# Mutating a minibinder against a nuclear transport factor 2 family protein

The target was a nuclear transport factor 2 family protein from a Flavobacteriales bacterium.

Target sequence: MKQIETPLTWGLAIGLMISLFIGNLMTENESNIISANLNTDNAISDIFKKNCETVKEYDKAFCNEDIDYEKFYATNAIVKGTTLGAKDSINVEDRKVAHQEMWQKYDFSTSQPLNLLPGVNPETKEMDGSVRTYFNLTVTLTENQKSITIPMYESYDFDEDGKIVFYQFYGDVTSALSSLNEE

Starting binder sequence: MSEEEADRILEELVARVEAATSYAESHEVLNDAVERLIDEPYGREGFERFERKWDAHLEKFGFEQ

Modelled complex:
Amino acid sequence: MKQIETPLTWGLAIGLMISLFIGNLMTENESNIISANLNTDNAISDIFKKNCETVKEYDKAFCNEDIDYEKFYATNAIVKGTTLGAKDSINVEDRKVAHQEMWQKYDFSTSQPLNLLPGVNPETKEMDGSVRTYFNLTVTLTENQKSITIPMYESYDFDEDGKIVFYQFYGDVTSALSSLNEE
Amino acid sequence: MSEEEADRILEELVARVEAATSYAESHEVLNDAVERLIDEPYGREGFERFERKWDAHLEKFGFEQ
Repeated sequence: MKQIETPLTWGLAIGLMISLFIGNLMTENESNIISANLNTDNAISDIFKKNCETVKEYDKAFCNEDIDYEKFYATNAIVKGTTLGAKDSINVEDRKVAHQEMWQKYDFSTSQPLNLLPGVNPETKEMDGSVRTYFNLTVTLTENQKSITIPMYESYDFDEDGKIVFYQFYGDVTSALSSLNEE
Repeated sequence: MSEEEADRILEELVARVEAATSYAESHEVLNDAVERLIDEPYGREGFERFERKWDAHLEKFGFEQ
């Protein structure tokens, strides 16, 4: 299986964004511009990085079928999905029940490493420490080991304690499960 | 959605991300790609193709995974 990580993509993304191609020809003020950009983003970047670690840990817990929900979720967190027939939103207890039911029939794995992006607040148009992730989800029906792989996109919003307050996923999970159960 | 329809949506989205001049603008395109493609039968493959173009675009903004 090919991973998303390539040496060229990772190294170039960090260096080129800071330089903006024009910066290589700039005079002595290049360091001030870079420092100002870093200072402006430092607090949000640190929050985003912490929340990314939470997302990675949560993904691993889900795939291992062993989630400590109170560790990850705020008490009144809202969960949304796009599955056919799903409610507009559910609470954490409902998500726990849904996970338990799914884990009885299916195994899940996600493409690694996850693609993790800073979220942008739609009202302010600024990064706010939220996390977006996209990856491929592989669902395996345990009784016969048939599997299907679908793309997934997830949105995580966090409170000041790093707990998930809002989670939404996108992906055609209902079709995937239906396909696995066809004779 | 038909495969032809998904291809047209993909071409539009790729052009928009390539024209974007800020991360916020690019992120709006990604959100649109998710909403229009990820759940649709032929759109699923279109989203995966958009994802590959998106990955190539990310270097503009210096984010690492």

All structures and binding outcomes described here were computed predictions, and none was measured in an assay.

## 1. E48I+F61M

In the starting binder, the first baseline, helix 3 residue E48 rested against target P151, while F61 had no lasting contact. E48I+F61M was predicted to be a strongly affinity-reducing change. The design could not be placed reliably on the target, leaving no new contacts to show which mutation was responsible.

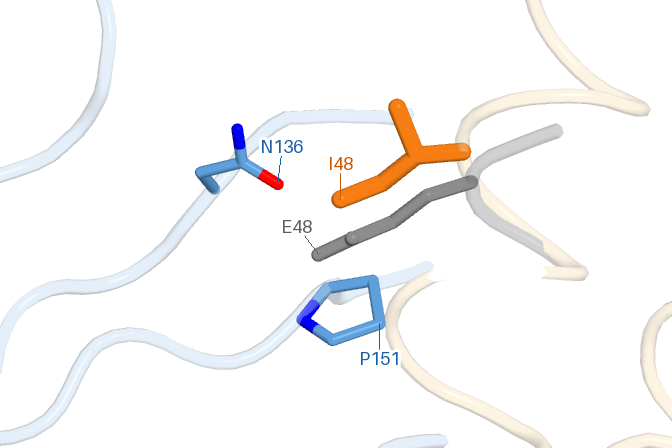
E48I overlaid on the baseline pose, with the old side chain gray, the new one orange, and target N136 and P151 blue. Throughout, dashed lines are the polar contacts of just the one model drawn; the text goes by what most predictions agree on, which may be fewer bonds.

## 2. L30A

Binder L30, in helix 2, lay against target Y153. L30A amounted to a large downgrade in predicted binding. No dependable binding mode emerged, probably because alanine was too short to cover the aromatic ring as leucine had.

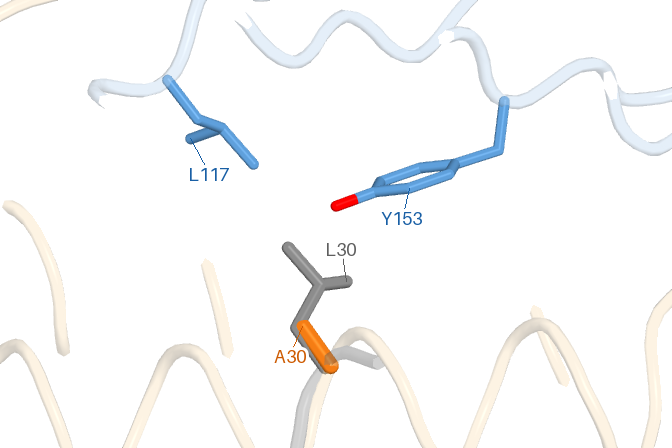
L30A beside target L117 and Y153.

## 3. G62M

Binder G62 sat in the loop after helix 3, without a persistent target contact. With G62M, the computed interaction lost much of the baseline's strength. The binder's placement became uncertain. Contacts did not explain this, though the loop may have needed backbone angles that glycine adopts more easily.

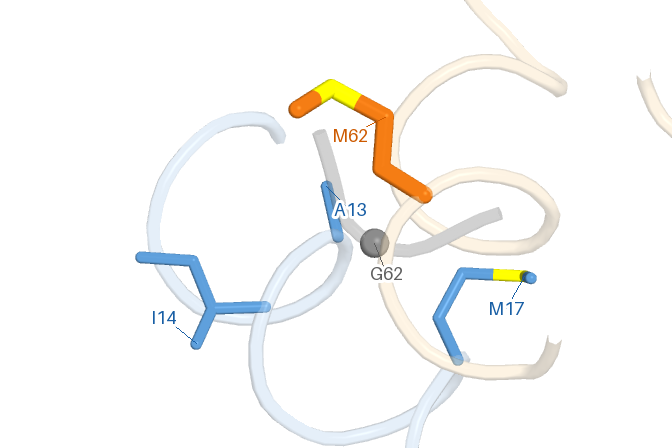
G62M overlaid on the baseline pose, with target A13, I14 and M17.

## 4. E51M

Binder E51, in helix 3, leaned on target Y134. As a result of E51M, predicted affinity was gained, and this design became the baseline. M51 met the same ring, plausibly suiting it better as a flexible nonpolar chain with no charge to desolvate. The gain came although the binder shifted and gave up hydrogen bonds from its N31 to target Y153 and its W54 to target Y134.

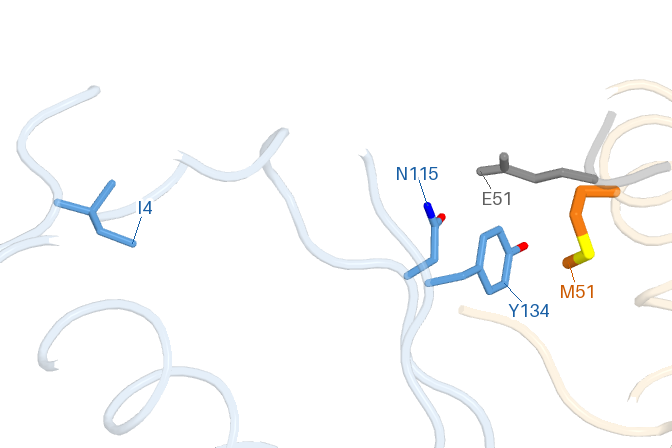
E51M with target I4, N115 and Y134.

## 5. A24T+M51L+D55G

Binder A24, in helix 2, grazed target V120 and K125. In helix 3, M51 lay against target Y134, and D55 hydrogen-bonded to it. When A24T+M51L+D55G was modeled, the complex was greatly destabilized. No reliable pose remained. Glycine could not preserve the side-chain hydrogen bond and may have loosened the helix, but its effect could not be separated from the others.

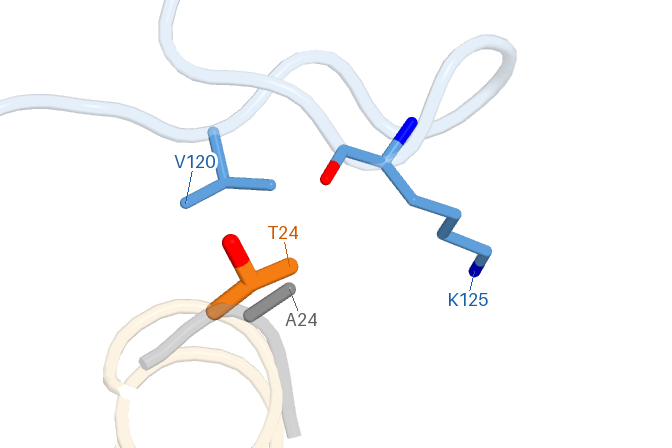
A24T overlaid on the baseline pose, near target V120 and K125.

## 6. D39G

Binder D39, in the loop between helices 2 and 3, hydrogen-bonded to target T82 and touched target G171. D39G was predicted to be a roughly affinity-neutral change and was not kept. The binder moved, and G39 only brushed target D172. The aspartate's contacts apparently added little overall, perhaps because they were offset by repulsion from that acidic target residue.

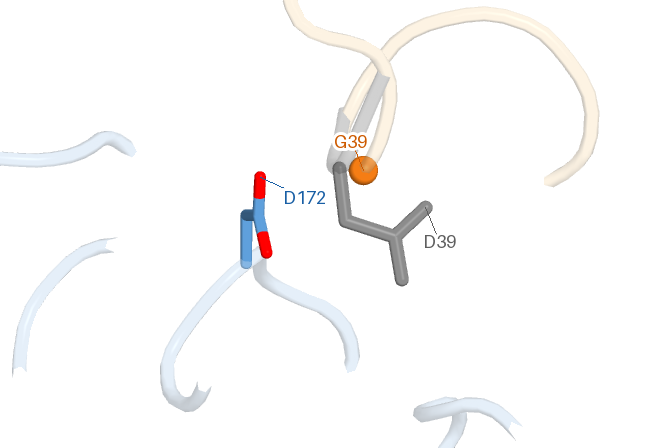
D39G near target D172, with the old binder overlaid on the new pose.

## 7. Y23L+R44M

Binder Y23, in helix 2, nestled against target P118, V120 and M127 and hydrogen-bonded to the P118 backbone. Binder R44, in helix 3, contacted target P151. Y23L+R44M was a severe downgrade to modeled binding. The design found no convincing position. Losing the tyrosine's ring and hydroxyl was a plausible cause, although R44M may also have contributed.

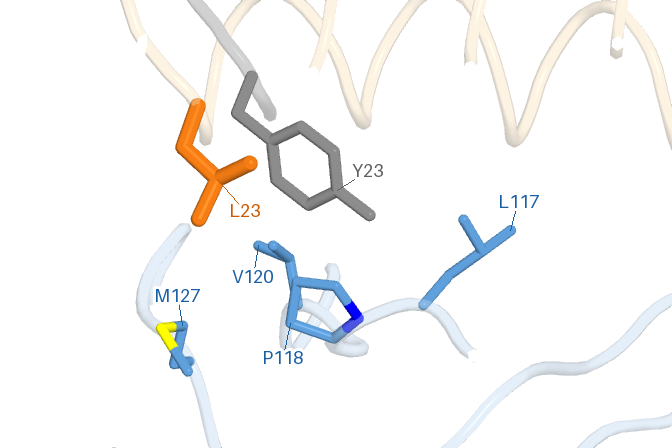
Y23L among target L117, P118, V120 and M127.

## 8. E35D+D39Y+F47Q

Binder E35, in helix 2, skimmed target Y170, while loop residue D39 engaged target T82 and G171. In helix 3, F47 rested on target P151. With E35D+D39Y+F47Q, the predicted interaction fell far below the baseline in strength. Its geometry was unresolved. Glutamine may have removed useful aromatic packing against proline, or tyrosine may have crowded the loop, but neither was tested alone.

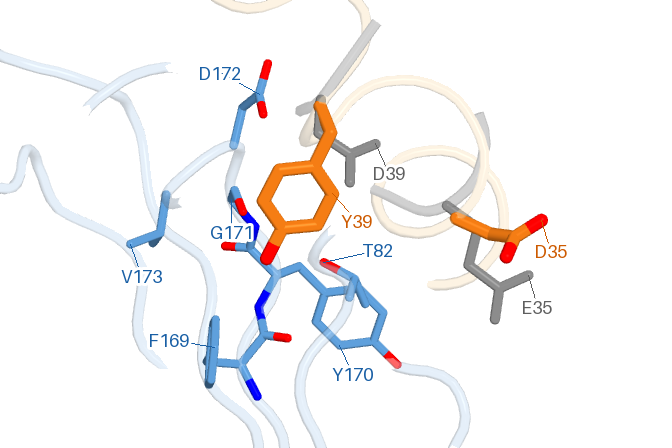
D39Y and E35D overlaid on the baseline pose, with target T82, Y170, G171 and D172.

## 9. L30F+V34W+D55F

In binder helix 2, L30 touched target Y153, and V34 touched target Y153 and Y170. Binder D55 hydrogen-bonded to target Y134. As a result of L30F+V34W+D55F, much predicted affinity was lost. No trustworthy arrangement was found. The aromatic side chains may have overfilled a close-fitting interface, and F55 could not replace the aspartate's hydrogen bond.

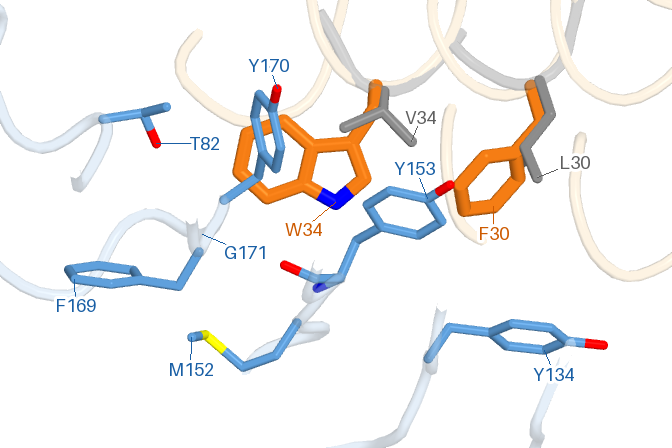
V34W and L30F overlaid on the baseline pose, with target Y134, M152, Y153 and Y170.

## 10. H27L+N31D+D39G

In binder helix 2, H27 contacted target V120, and N31 scarcely reached target Y153. Binder D39 still met target T82 and G171. When H27L+N31D+D39G was modeled, the complex was stabilized, and this design became the baseline.

In the adjusted pose, L27 fitted against target G119, V120 and R132. D31 formed a salt bridge with target R132 and a hydrogen bond to target Y153, while G39 grazed target D172. Because D39G alone had been about neutral, the gain probably came from helix 2, through broader nonpolar packing, charge pairing or both.

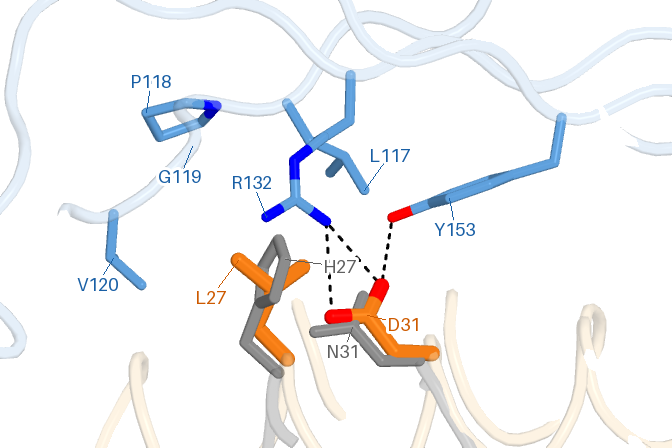
H27L and N31D with target G119, V120, R132 and Y153.

## 11. V34A+Q65L

Binder V34 lay against target Y153 and Y170, and the terminal Q65 lightly touched target N115. V34A+Q65L was predicted to be an affinity-enhancing change and was carried into the baseline.

A34 still contacted both tyrosines, whereas L65 had no regular partner. The binder resettled, bringing its A24 against target V120 and its E48 against target P151. The smaller alanine may have allowed a closer fit, though the mutations were not tested separately.

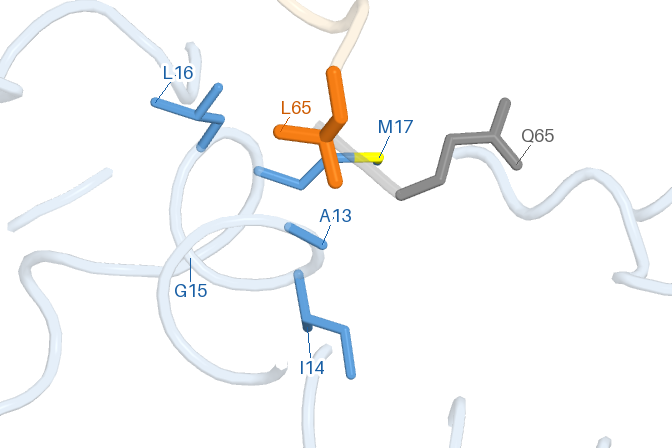
Q65L with target residues A13 to M17, the old binder overlaid on the new pose.

## 12. L27N+G39E+L65Q

Binder L27 covered target G119, V120 and R132. G39 brushed target D172, and L65 lacked a lasting contact. L27N+G39E+L65Q was a major downgrade to predicted binding.

N27 touched target V120 and hydrogen-bonded to its backbone, E39 hydrogen-bonded to target T82 and the G171 backbone, and Q65 skimmed target N115 and Y134. As the pose changed, binder A24 left target K125, and binder R44 lost its salt bridge to target D172. The new hydrogen bonds, formed in competition with water, apparently did not repay the lost packing and charge pairing.

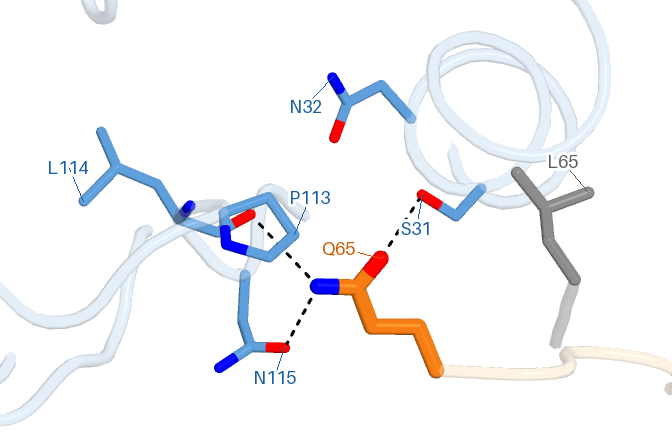
L65Q with target P113, L114 and N115, the old binder overlaid on the new pose.

## 13. I38L+Y42L+R44H

Binder loop residue I38 contacted target P151, M152, Y170 and G171. In helix 3, Y42 had no stable contact, while R44 lay along target I150 and P151 and paired with target D172. With I38L+Y42L+R44H, the computed interaction roughly kept the strength of the baseline, which stayed in place.

After a shift, L38 touched target P151, M152, Y153 and Y170 and made a backbone-to-backbone hydrogen bond with target D172. H44 retained the packing but not the salt bridge, and L42 remained unengaged. The gains and losses may have canceled.

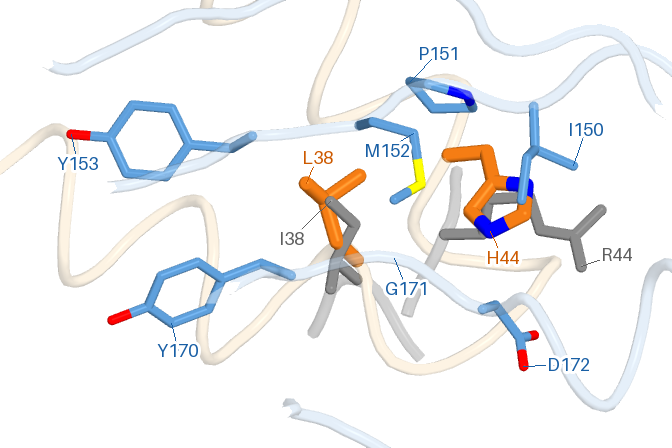
I38L and R44H with target I150, P151, Y153, Y170 and D172.

## 14. F50M+F63V

Binder F50, in helix 3, had no consistent target contact, and F63, in the terminal loop, rested on target P118. As a result of F50M+F63V, predicted affinity was lost.

V63 touched target P118 and M127, while M50 remained unengaged. The binder shifted, adding contacts from its F47 to target Y134 and Y153 and from its L65 to target F48. However, target Y134 lost both the packing of binder W54 and the hydrogen bond from binder D55, which may have outweighed those additions.

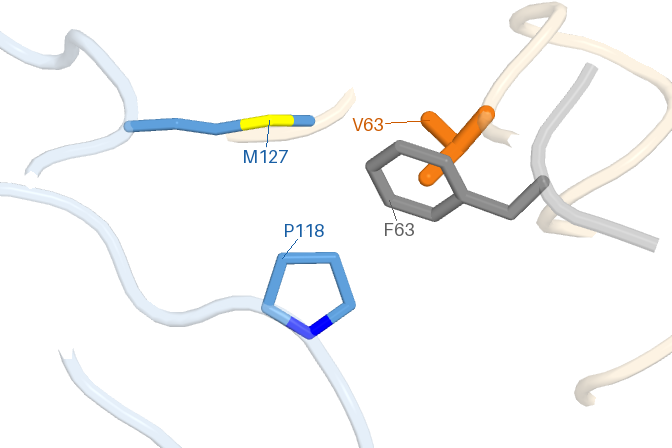
F63V beside target P118 and M127, with the old binder overlaid on the new pose.

## 15. F47A+L58V+F63Y

Binder F47 and F63 lay on target P151 and P118, respectively, and helix 3 residue L58 grazed target L117. When F47A+L58V+F63Y was modeled, the complex was destabilized.

Y63 kept its proline contact, but A47 hardly reached target P151, and V58 had no steady partner. In the altered pose, binder I38, E48 and W54 separated from target G171, P151 and Y134, respectively. Shortening the helix 3 side chains may have loosened that face, although F63Y could not be excluded.

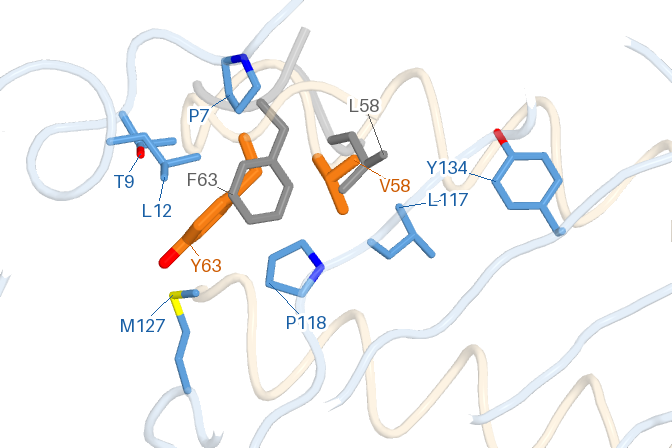
F63Y and L58V with target L117, P118, M127 and Y134.

## What the predictions favored

Design 11 was the best overall, with far better predicted binding than the starting binder. It carried H27L+N31D+V34A+D39G+E51M+Q65L.

Final binder sequence: MSEEEADRILEELVARVEAATSYAESLEVLDDAAERLIGEPYGREGFERFMRKWDAHLEKFGFEL

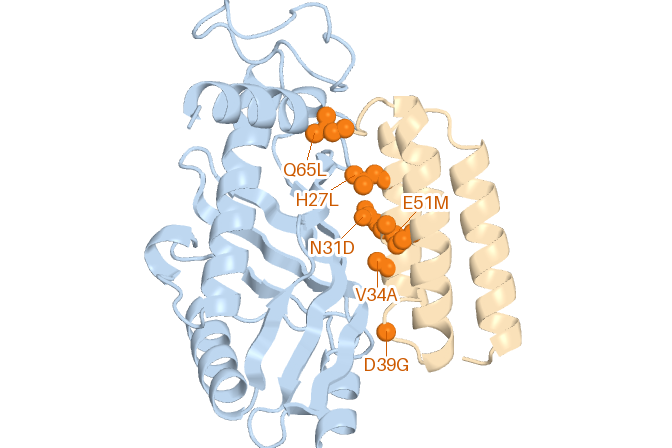
The final complex, with the target pale blue, the binder pale orange, and side chains changed from the start as orange spheres.

On binder helix 2, the predictions favored tyrosine at 23 against target P118, leucine at 27 over target V120, leucine at 30 against target Y153, and a small side chain at 34. Acidic residues at 28 and 31 complemented target K125 and R132.

Elsewhere on the binder, they favored a branched nonpolar residue at 38, aromatic rings at 47 and 63 against target P151 and P118, and M51, W54 and D55 gathered around target Y134. Binder position 39 needed no side chain, and the salt bridge from R44 appeared replaceable.

The clearest changes to avoid were shortening binder L30 to alanine and replacing G62 with methionine. Combined mutations also argued, less conclusively, against bulky aromatics at 30 and 34, asparagine at 27, and removing Y23, F47 or D55. Overall, the models favored closely fitted nonpolar side chains supported by well-matched charges.